# Designing a minibinder against a Haliotis thioredoxin-like protein

A tryptophan, its broad indole ring set in a loop just ahead of a helix, is the landmark of this site on a thioredoxin-like protein from Haliotis. The binder is a 75-residue miniprotein. All structures and outcomes here are model predictions, and none comes from an experiment.

Target sequence: MQMLTTKAGFDQALASSAGLVVVFFTADWSGPCRMMKPEAELMATKYSNVAFFMVNVDENSDTAEKCKIEGLPTFKFYKNGTEVDSLVGASGAGFEDKITHNQ

Starting binder: DETERVIREIRREMERYEGSEYIEEEAEEILERYVGEYPGLEMEYRIVPEGEDWVRVHIESRRSGTTYIIRLRRR

Computed backbone of the complex, before any changes:
């Protein structure tokens, strides 16, 4: 899963992806994020036609601020550069449901 | 949900002290009270300075599986 380290990189990832894009907002100090990372990696393997990216909110704070991230983990779902869904909190079943619903 | 309501109340109380040089002390006092009043939420917190102008509060609840972030101006 690719880490997006700049706001420009984030914008480019959304613009260059043809289908569903999932962005996992994470931080190294968040226990729930550490628990969800393996689940997110499994989903990236399982749904190979969905583009998965990560944003570390400390290392790419411009992106986190623009996306108004106030809870972690946060998963944002995009189609055609537009947010279509979101999920806050460590829920593996909730995450997969959101992927399948928005595919 | 109860956790999100409690976090909103914490945020609202902390916002009353934005601009105060004592914002970190007031934030800790607020957090200690809510942790005591809501033991079932299993909250832990950390207060982190962000330069001279901001304070960031992290609240992690094992019940909600979420780490909440509150940014407060110190001025």
């Amino acid at each position: 899963m690719q880490m997006l380290t700049t706001k420009a990189g984030f914008d480019q990832a959304l613009a260059s992806s043809a289908g569903l894009v999932v962005v996992f907002f994470t931080a190294d100090w968040s226990g729930p994020c550490r628990m969800m990372k393996p689940e997110a990696e499994l989903m990236a393997t399982k749904y190979s036609n969905v583009a998965f990216f990560m944003v570390n909110v400390d290392e790419n704070s411009d992106t986190a601020e623009k996306c108004k991230i106030e809870g972690l983990p946060t998963f944002k779902f995009y189609k055609n550069g537009t947010e279509v869904d979101s999920l806050v909190g460590a829920s593996g079943a909730g995450f997969e449901d959101k992927i399948t619903h928005n595919q | 949900d109860e956790t999100e309501r409690v976090i909103r109340e914490i945020r609202r109380e902390m916002e009353r002290y934005e601009g105060s040089e004592y914002i970190e002390e007031e934030a800790e006092e607020i957090l200690e009270r809510y942790v005591g009043e809501y033991p079932g939420l299993e909250m832990e917190y950390r207060i982190v300075p962000e330069g001279e102008d901001w304070v960031r509060v992290h609240i992690e609840s094992r019940r909600s599986g979420t780490t909440y972030i509150i940014r407060l101006r110190r001025r």

At the start, the binder's second and third strands meet that tryptophan, the target's W29, and the third also makes backbone hydrogen bonds to the target's E70 and L72. Every mutation is in the binder. Each mutant is built on and compared with the incumbent, the best design so far.

## E60→Q and T66→I

Q: What happens with E60→Q in the second strand and T66→I in the third?

A: The mutant ranks better and becomes the incumbent. Q60 keeps the glutamate's hydrogen bond to the backbone of target G31 but rests against target W29 instead of P32. I66 still touches target G71 and adds V88, a natural partner for a hydrocarbon side chain. Elsewhere, binder E44 and R46 settle against W29 and binder R56 bonds to the backbone of target V57, while binder I69 leaves W29 and binder R11 loses its salt bridge to target E70. Neither mutation can be credited alone.

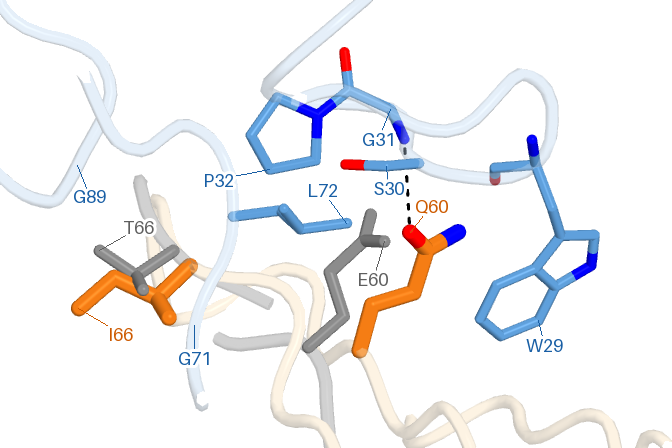
T66→I and E60→Q near target W29, G31, P32 and G71, with old side chains gray, new ones orange and target residues blue. Here and below, any dashes link polar atoms that lie close in one sampled model; the discussion ignores those that don't recur across predictions.

## Q60→R

Q: How does Q60→R fare?

A: It is predicted to bind far worse. Arginine still lies against target W29, but its hydrogen bond goes to that residue's backbone rather than G31's, and its positive charge approaches target R34. The displaced bond and the repulsion may both contribute.

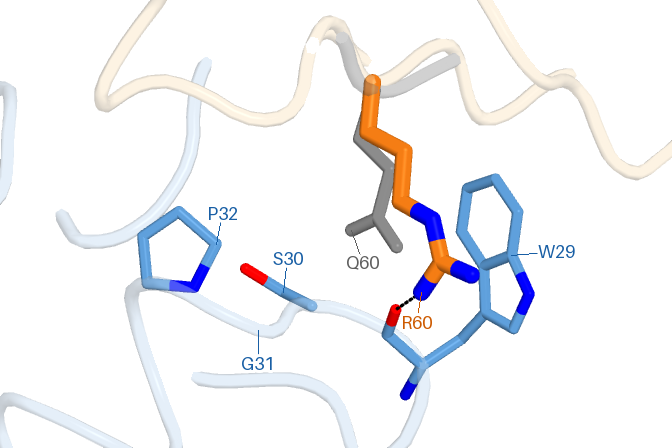
Q60→R beside target W29, S30, G31 and P32.

## I69→K

Q: What does I69→K do in the third strand?

A: Predicted affinity decreases sharply. Isoleucine sits against target E70 and L72 while its backbone bonds to E70. With lysine, the binder has no reliable modelled placement. A long, charged chain probably suits this partly hydrophobic spot poorly, despite the nearby glutamate.

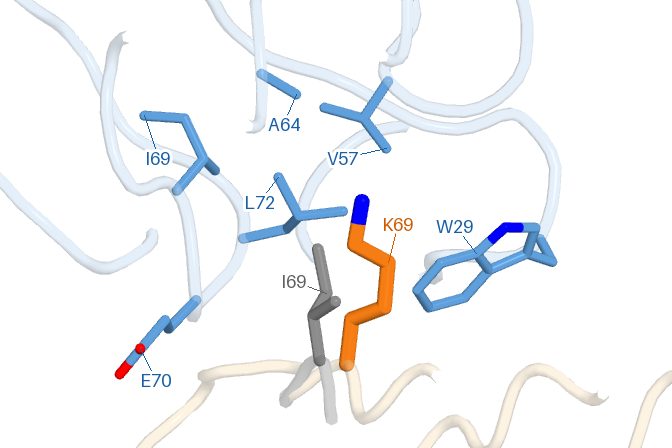
I69→K with target V57, I69, E70 and L72.

## E50→R

Q: What follows from E50→R in the first strand?

A: The mutant ranks worse. Glutamate only grazes target S61, whereas arginine lies against target D58 without forming a salt bridge. Binder R11 regains its bridge to target E70, but binder E44 leaves target W29 and binder H58 loses a hydrogen bond to D58. The longer, positive side chain may unsettle its surroundings.

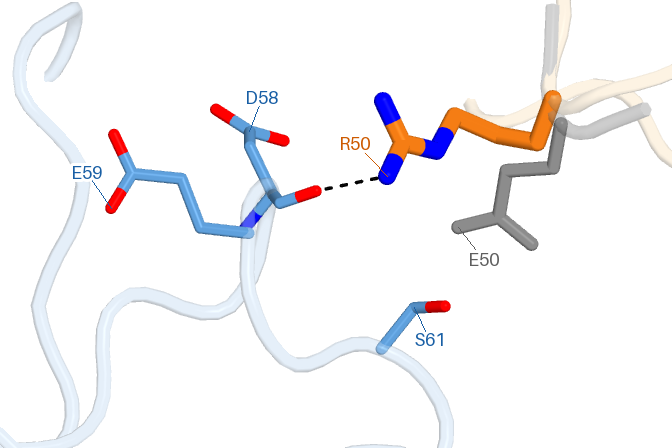
E50→R near target D58, E59 and S61.

## R11→K and Q60→K

Q: How do R11→K, in the first helix, and Q60→K perform together?

A: The predicted effect is strongly negative. K11 forms a salt bridge with target E70, which R11 hardly reaches. K60, like arginine earlier, trades the backbone bond to target G31 for one to W29. Binder E44 also leaves W29, and binder R56 and H58 lose hydrogen bonds to target V57 and D58. The resemblance to Q60→R points toward position 60, though the pair is not separated.

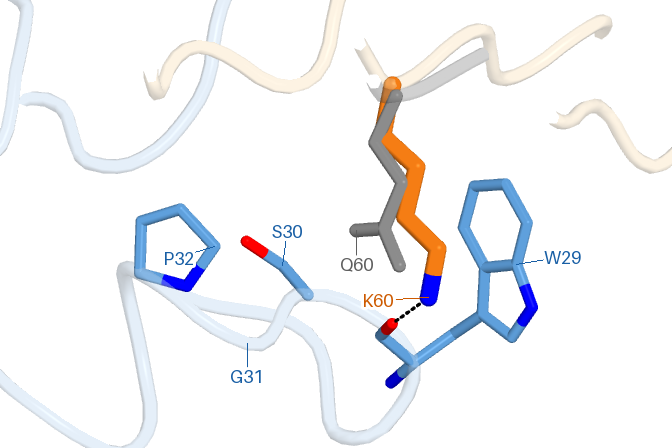
Q60→K beside target W29, S30, G31 and P32.

## Y45→I and Q60→I

Q: What comes of Y45→I, in the first strand, combined with Q60→I?

A: This mutant ranks far worse, and its position on the target is too uncertain to read contacts from. Y45 only brushes target W29, while Q60 makes a hydrogen bond to target G31 that isoleucine's side chain cannot. That loss is a plausible cause, but replacing the tyrosine could also matter.

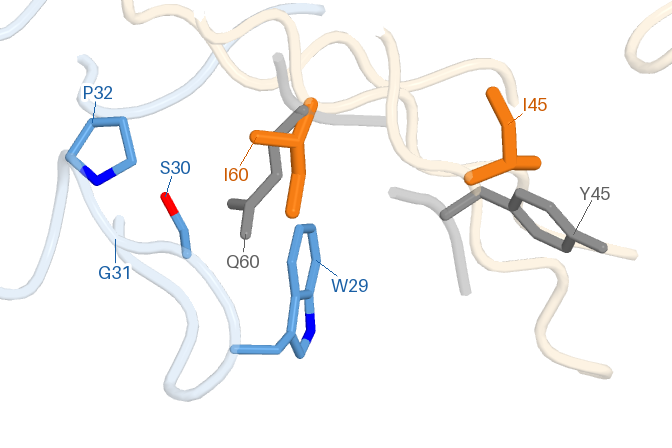
Q60→I and Y45→I with target W29, S30, G31 and P32.

## E29→R and I69→V

Q: What is the result of E29→R, in the second helix, with I69→V?

A: The pair is predicted to strengthen binding, and both mutations enter the incumbent. Binder position 29 has no lasting contact with the target as either residue. V69 keeps isoleucine's backbone bond to target E70 and its packing against E70 and L72. Valine is smaller and well suited to strands, but the unchanged contacts neither explain the gain nor show which mutation supplies it.

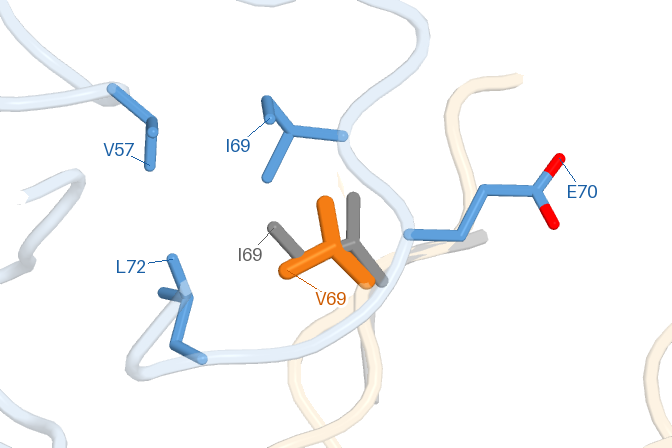
I69→V among target V57, I69, E70 and L72.

## Y45→W

Q: How does Y45→W compare?

A: Predicted affinity is essentially unchanged, so Y45 stays. Both aromatic side chains merely skim target W29, and the larger ring finds no additional contact.

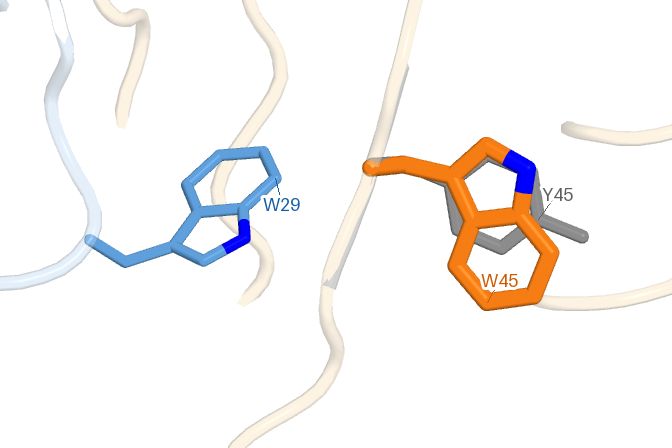
Y45→W near target W29.

## R46→K

Q: What does R46→K do in the first strand?

A: It ranks better and is carried forward. Both residues lie against target W29 and offer a long, positively charged chain that can suit an aromatic ring. Lysine's slimmer tip may fit more easily, although the contacts show no difference.

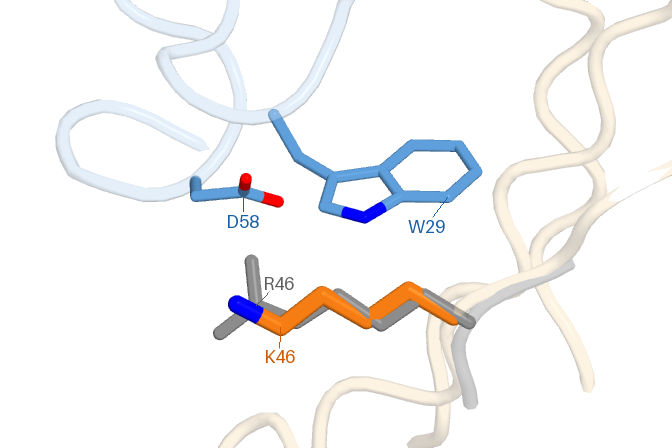
R46→K with target W29 and D58.

## V69→H

Q: What happens with V69→H?

A: The mutation is predicted to weaken binding. Histidine keeps the backbone bond and packing with target E70, touches target V57 and hydrogen-bonds to the backbone of target I69. However, it gives up target L72. Together with the lysine result, this suggests that nonpolar packing on that leucine matters more than an added polar bond.

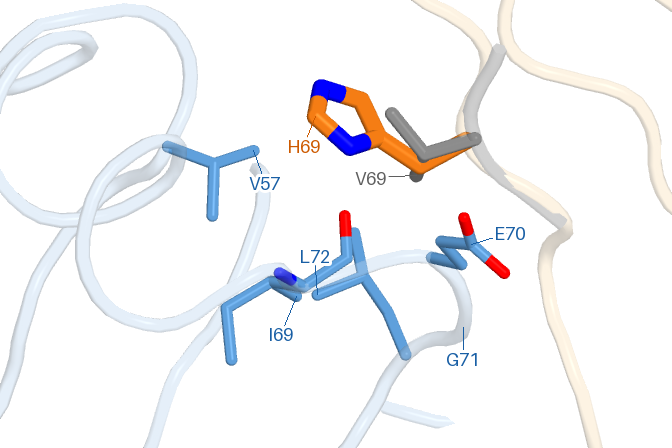
V69→H among target V57, I69, E70, G71 and L72.

## H58→M

Q: How does H58→M fare in the second strand?

A: The mutant ranks about level with the incumbent, which keeps H58. Methionine preserves the packing against target W29 but lacks histidine's hydrogen bond to target D58. That bond appears dispensable, at least when a nonpolar chain covers the tryptophan.

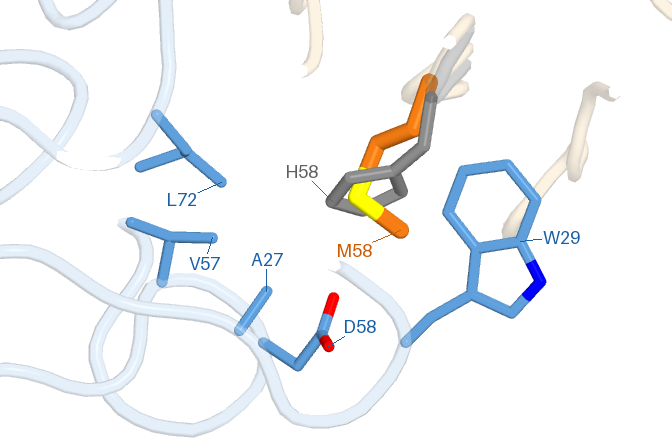
H58→M with target W29, V57, D58 and L72.

## R71→F

Q: What follows from R71→F in the third strand?

A: The binder is predicted to bind much worse. Arginine lies along target E65 and forms a salt bridge with it. Phenylalanine touches target A64 and E65 but offers the carboxylate no partner, which is the likely cost. Binder H58 also loses its bond to target D58, though H58→M suggests that matters less.

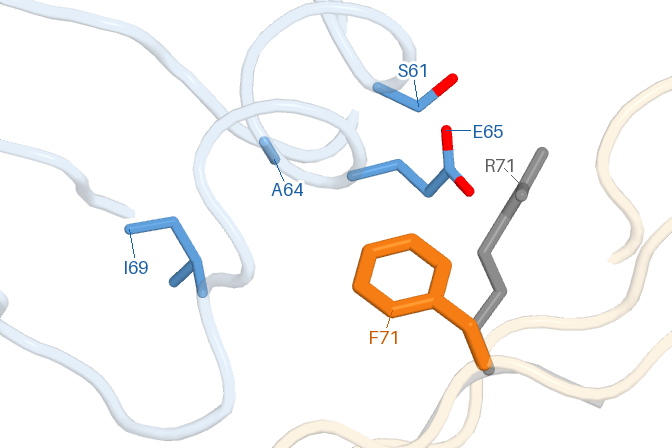
R71→F near target S61, A64, E65 and I69.

## T67→V

Q: What does T67→V do in the same strand?

A: Predicted affinity decreases steeply, and no dependable binding arrangement emerges. Threonine nestles against target W29 and S30, hydrogen-bonds to S30 and pairs its backbone with target L72. Valine has nearly the same shape, with a methyl replacing the hydroxyl, so the bond to S30 is probably central to seating this strand.

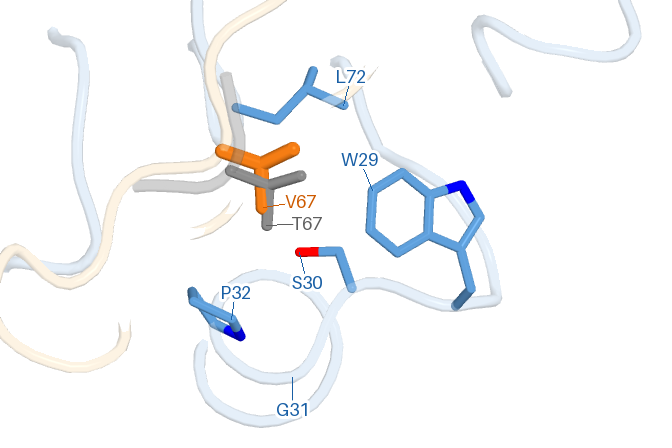
T67→V with target W29, S30, P32 and L72.

## G65→P

Q: What comes of G65→P, in the loop before the third strand?

A: The predicted effect is positive, and P65 joins the incumbent. The backbone hydrogen bond to target A90 survives, and proline's ring now presses against that alanine, which glycine has no side chain to do. The added contact may account for the gain, perhaps helped by a stiffer loop.

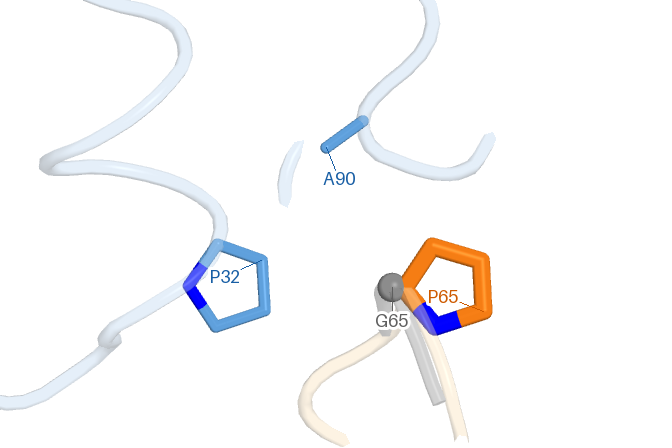
G65→P beside target P32 and A90.

## E44→R

Q: How does E44→R perform in the first strand?

A: It ranks about the same, and E44 remains. Either side chain rests on target W29, and in the mutant binder Q60 also touches target P32. Since reversing the charge matters so little, this position probably contributes mainly through packing.

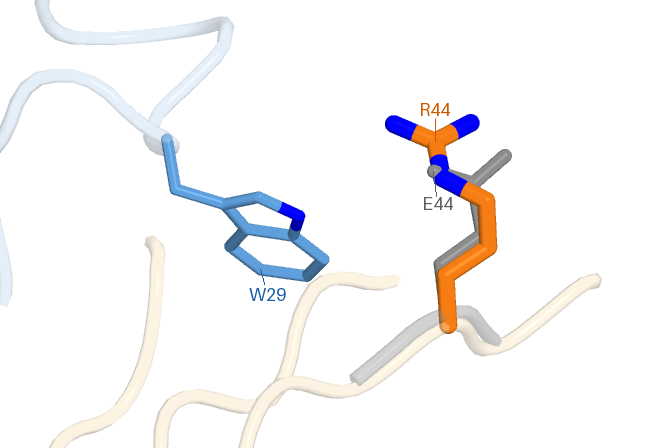
E44→R next to target W29.

## P65→D

Q: What is the result of P65→D?

A: Predicted binding holds steady, so the incumbent keeps proline. Aspartate retains the backbone bond and packing with target A90, touches target G89 and adds a hydrogen bond to the A90 backbone. Proline's rigidity thus seems optional. What both residues offer over glycine is a small side chain against A90.

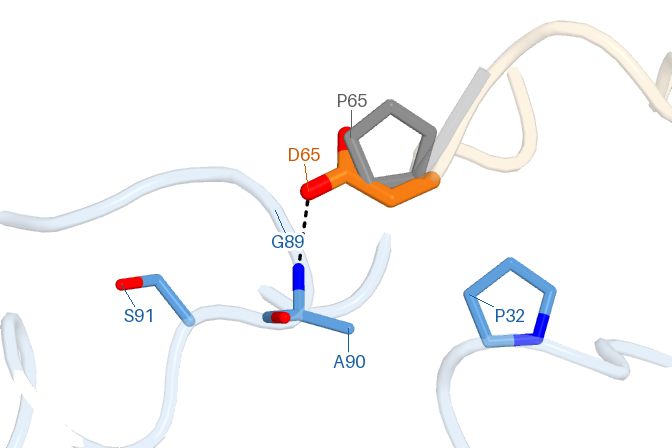
P65→D with target P32, G89, A90 and S91.

## E44→R and Q60→E

Q: What happens when E44→R is paired with Q60→E?

A: The predicted effect is neutral, and neither is adopted. R44 stays on target W29 and bonds to its backbone, but comes close to the like-charged target R34. E60 keeps the bond to target G31 and lies against W29 and S30. Glutamate and glutamine look similarly acceptable, plausibly because both reach G31, though opposing effects of the two mutations could be cancelling.

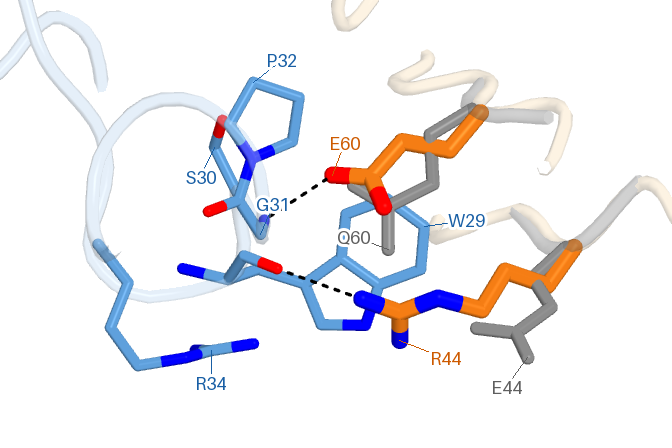
Q60→E and E44→R with target W29, S30, G31 and R34.

## E50→D

Q: How does E50→D compare?

A: Predicted affinity increases, and the mutant becomes the incumbent. Glutamate by now rests against target S61, whereas aspartate hydrogen-bonds to it. Being one methylene shorter probably places the carboxylate at a better distance from the serine.

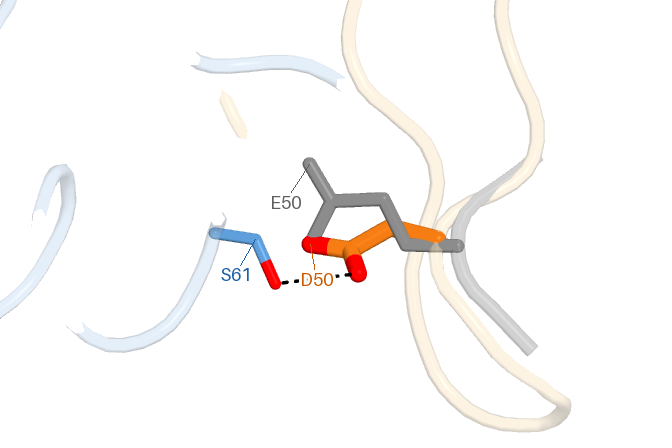
E50→D beside target S61.

## The resulting design

The best design overall is the E50→D mutant, which also carries E29→R, R46→K, E60→Q, G65→P, T66→I and I69→V. It ranks far better than the start, and its interface is predicted with confidence.

Final binder: DETERVIREIRREMERYEGSEYIEEEAERILERYVGEYPGLEMEYKIVPDGEDWVRVHIQSRRSPITYVIRLRRR

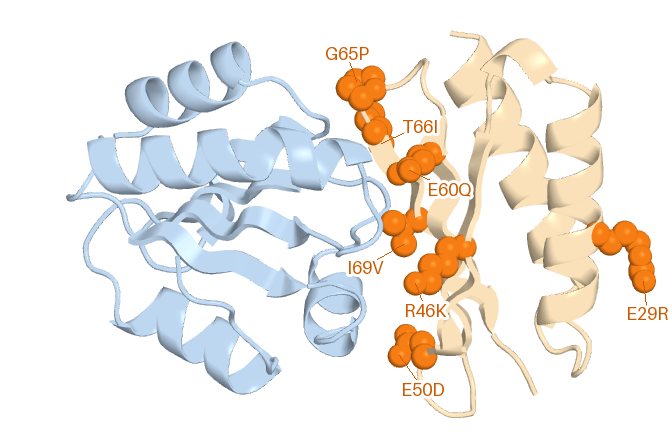
The whole final complex, with the target pale blue, the binder pale orange and side chains that differ from the start as orange spheres.

## What this target wants

The predictions favor a binder that surrounds target W29, here with E44, K46, H58, Q60 and T67. Lysine is preferred to arginine at 46, while 44 accepts either charge and 58 accepts methionine. Position 60 favors glutamine or glutamate, which reach the backbone of target G31, and position 67 favors threonine, with its hydroxyl for target S30.

Backbone hydrogen bonds from binder positions 65, 67 and 69 to target A90, L72 and E70 align the third strand and its preceding loop. The favored side chains there include proline or aspartate at 65 and a branched nonpolar residue at 69, against L72. Binder I66 covers target G71 and V88, though its benefit is not isolated.

Around this core, the predictions favor arginine at 71 for target E65 and aspartate at 50 for target S61. Binder R11 and R56 form salt bridges with target E70 and D58, and binder V48 also lies against D58.

The modelled results argue against positive residues at 50 and 60, lysine or histidine at 69, and nonpolar replacements that remove the hydroxyl at 67 or the charge at 71.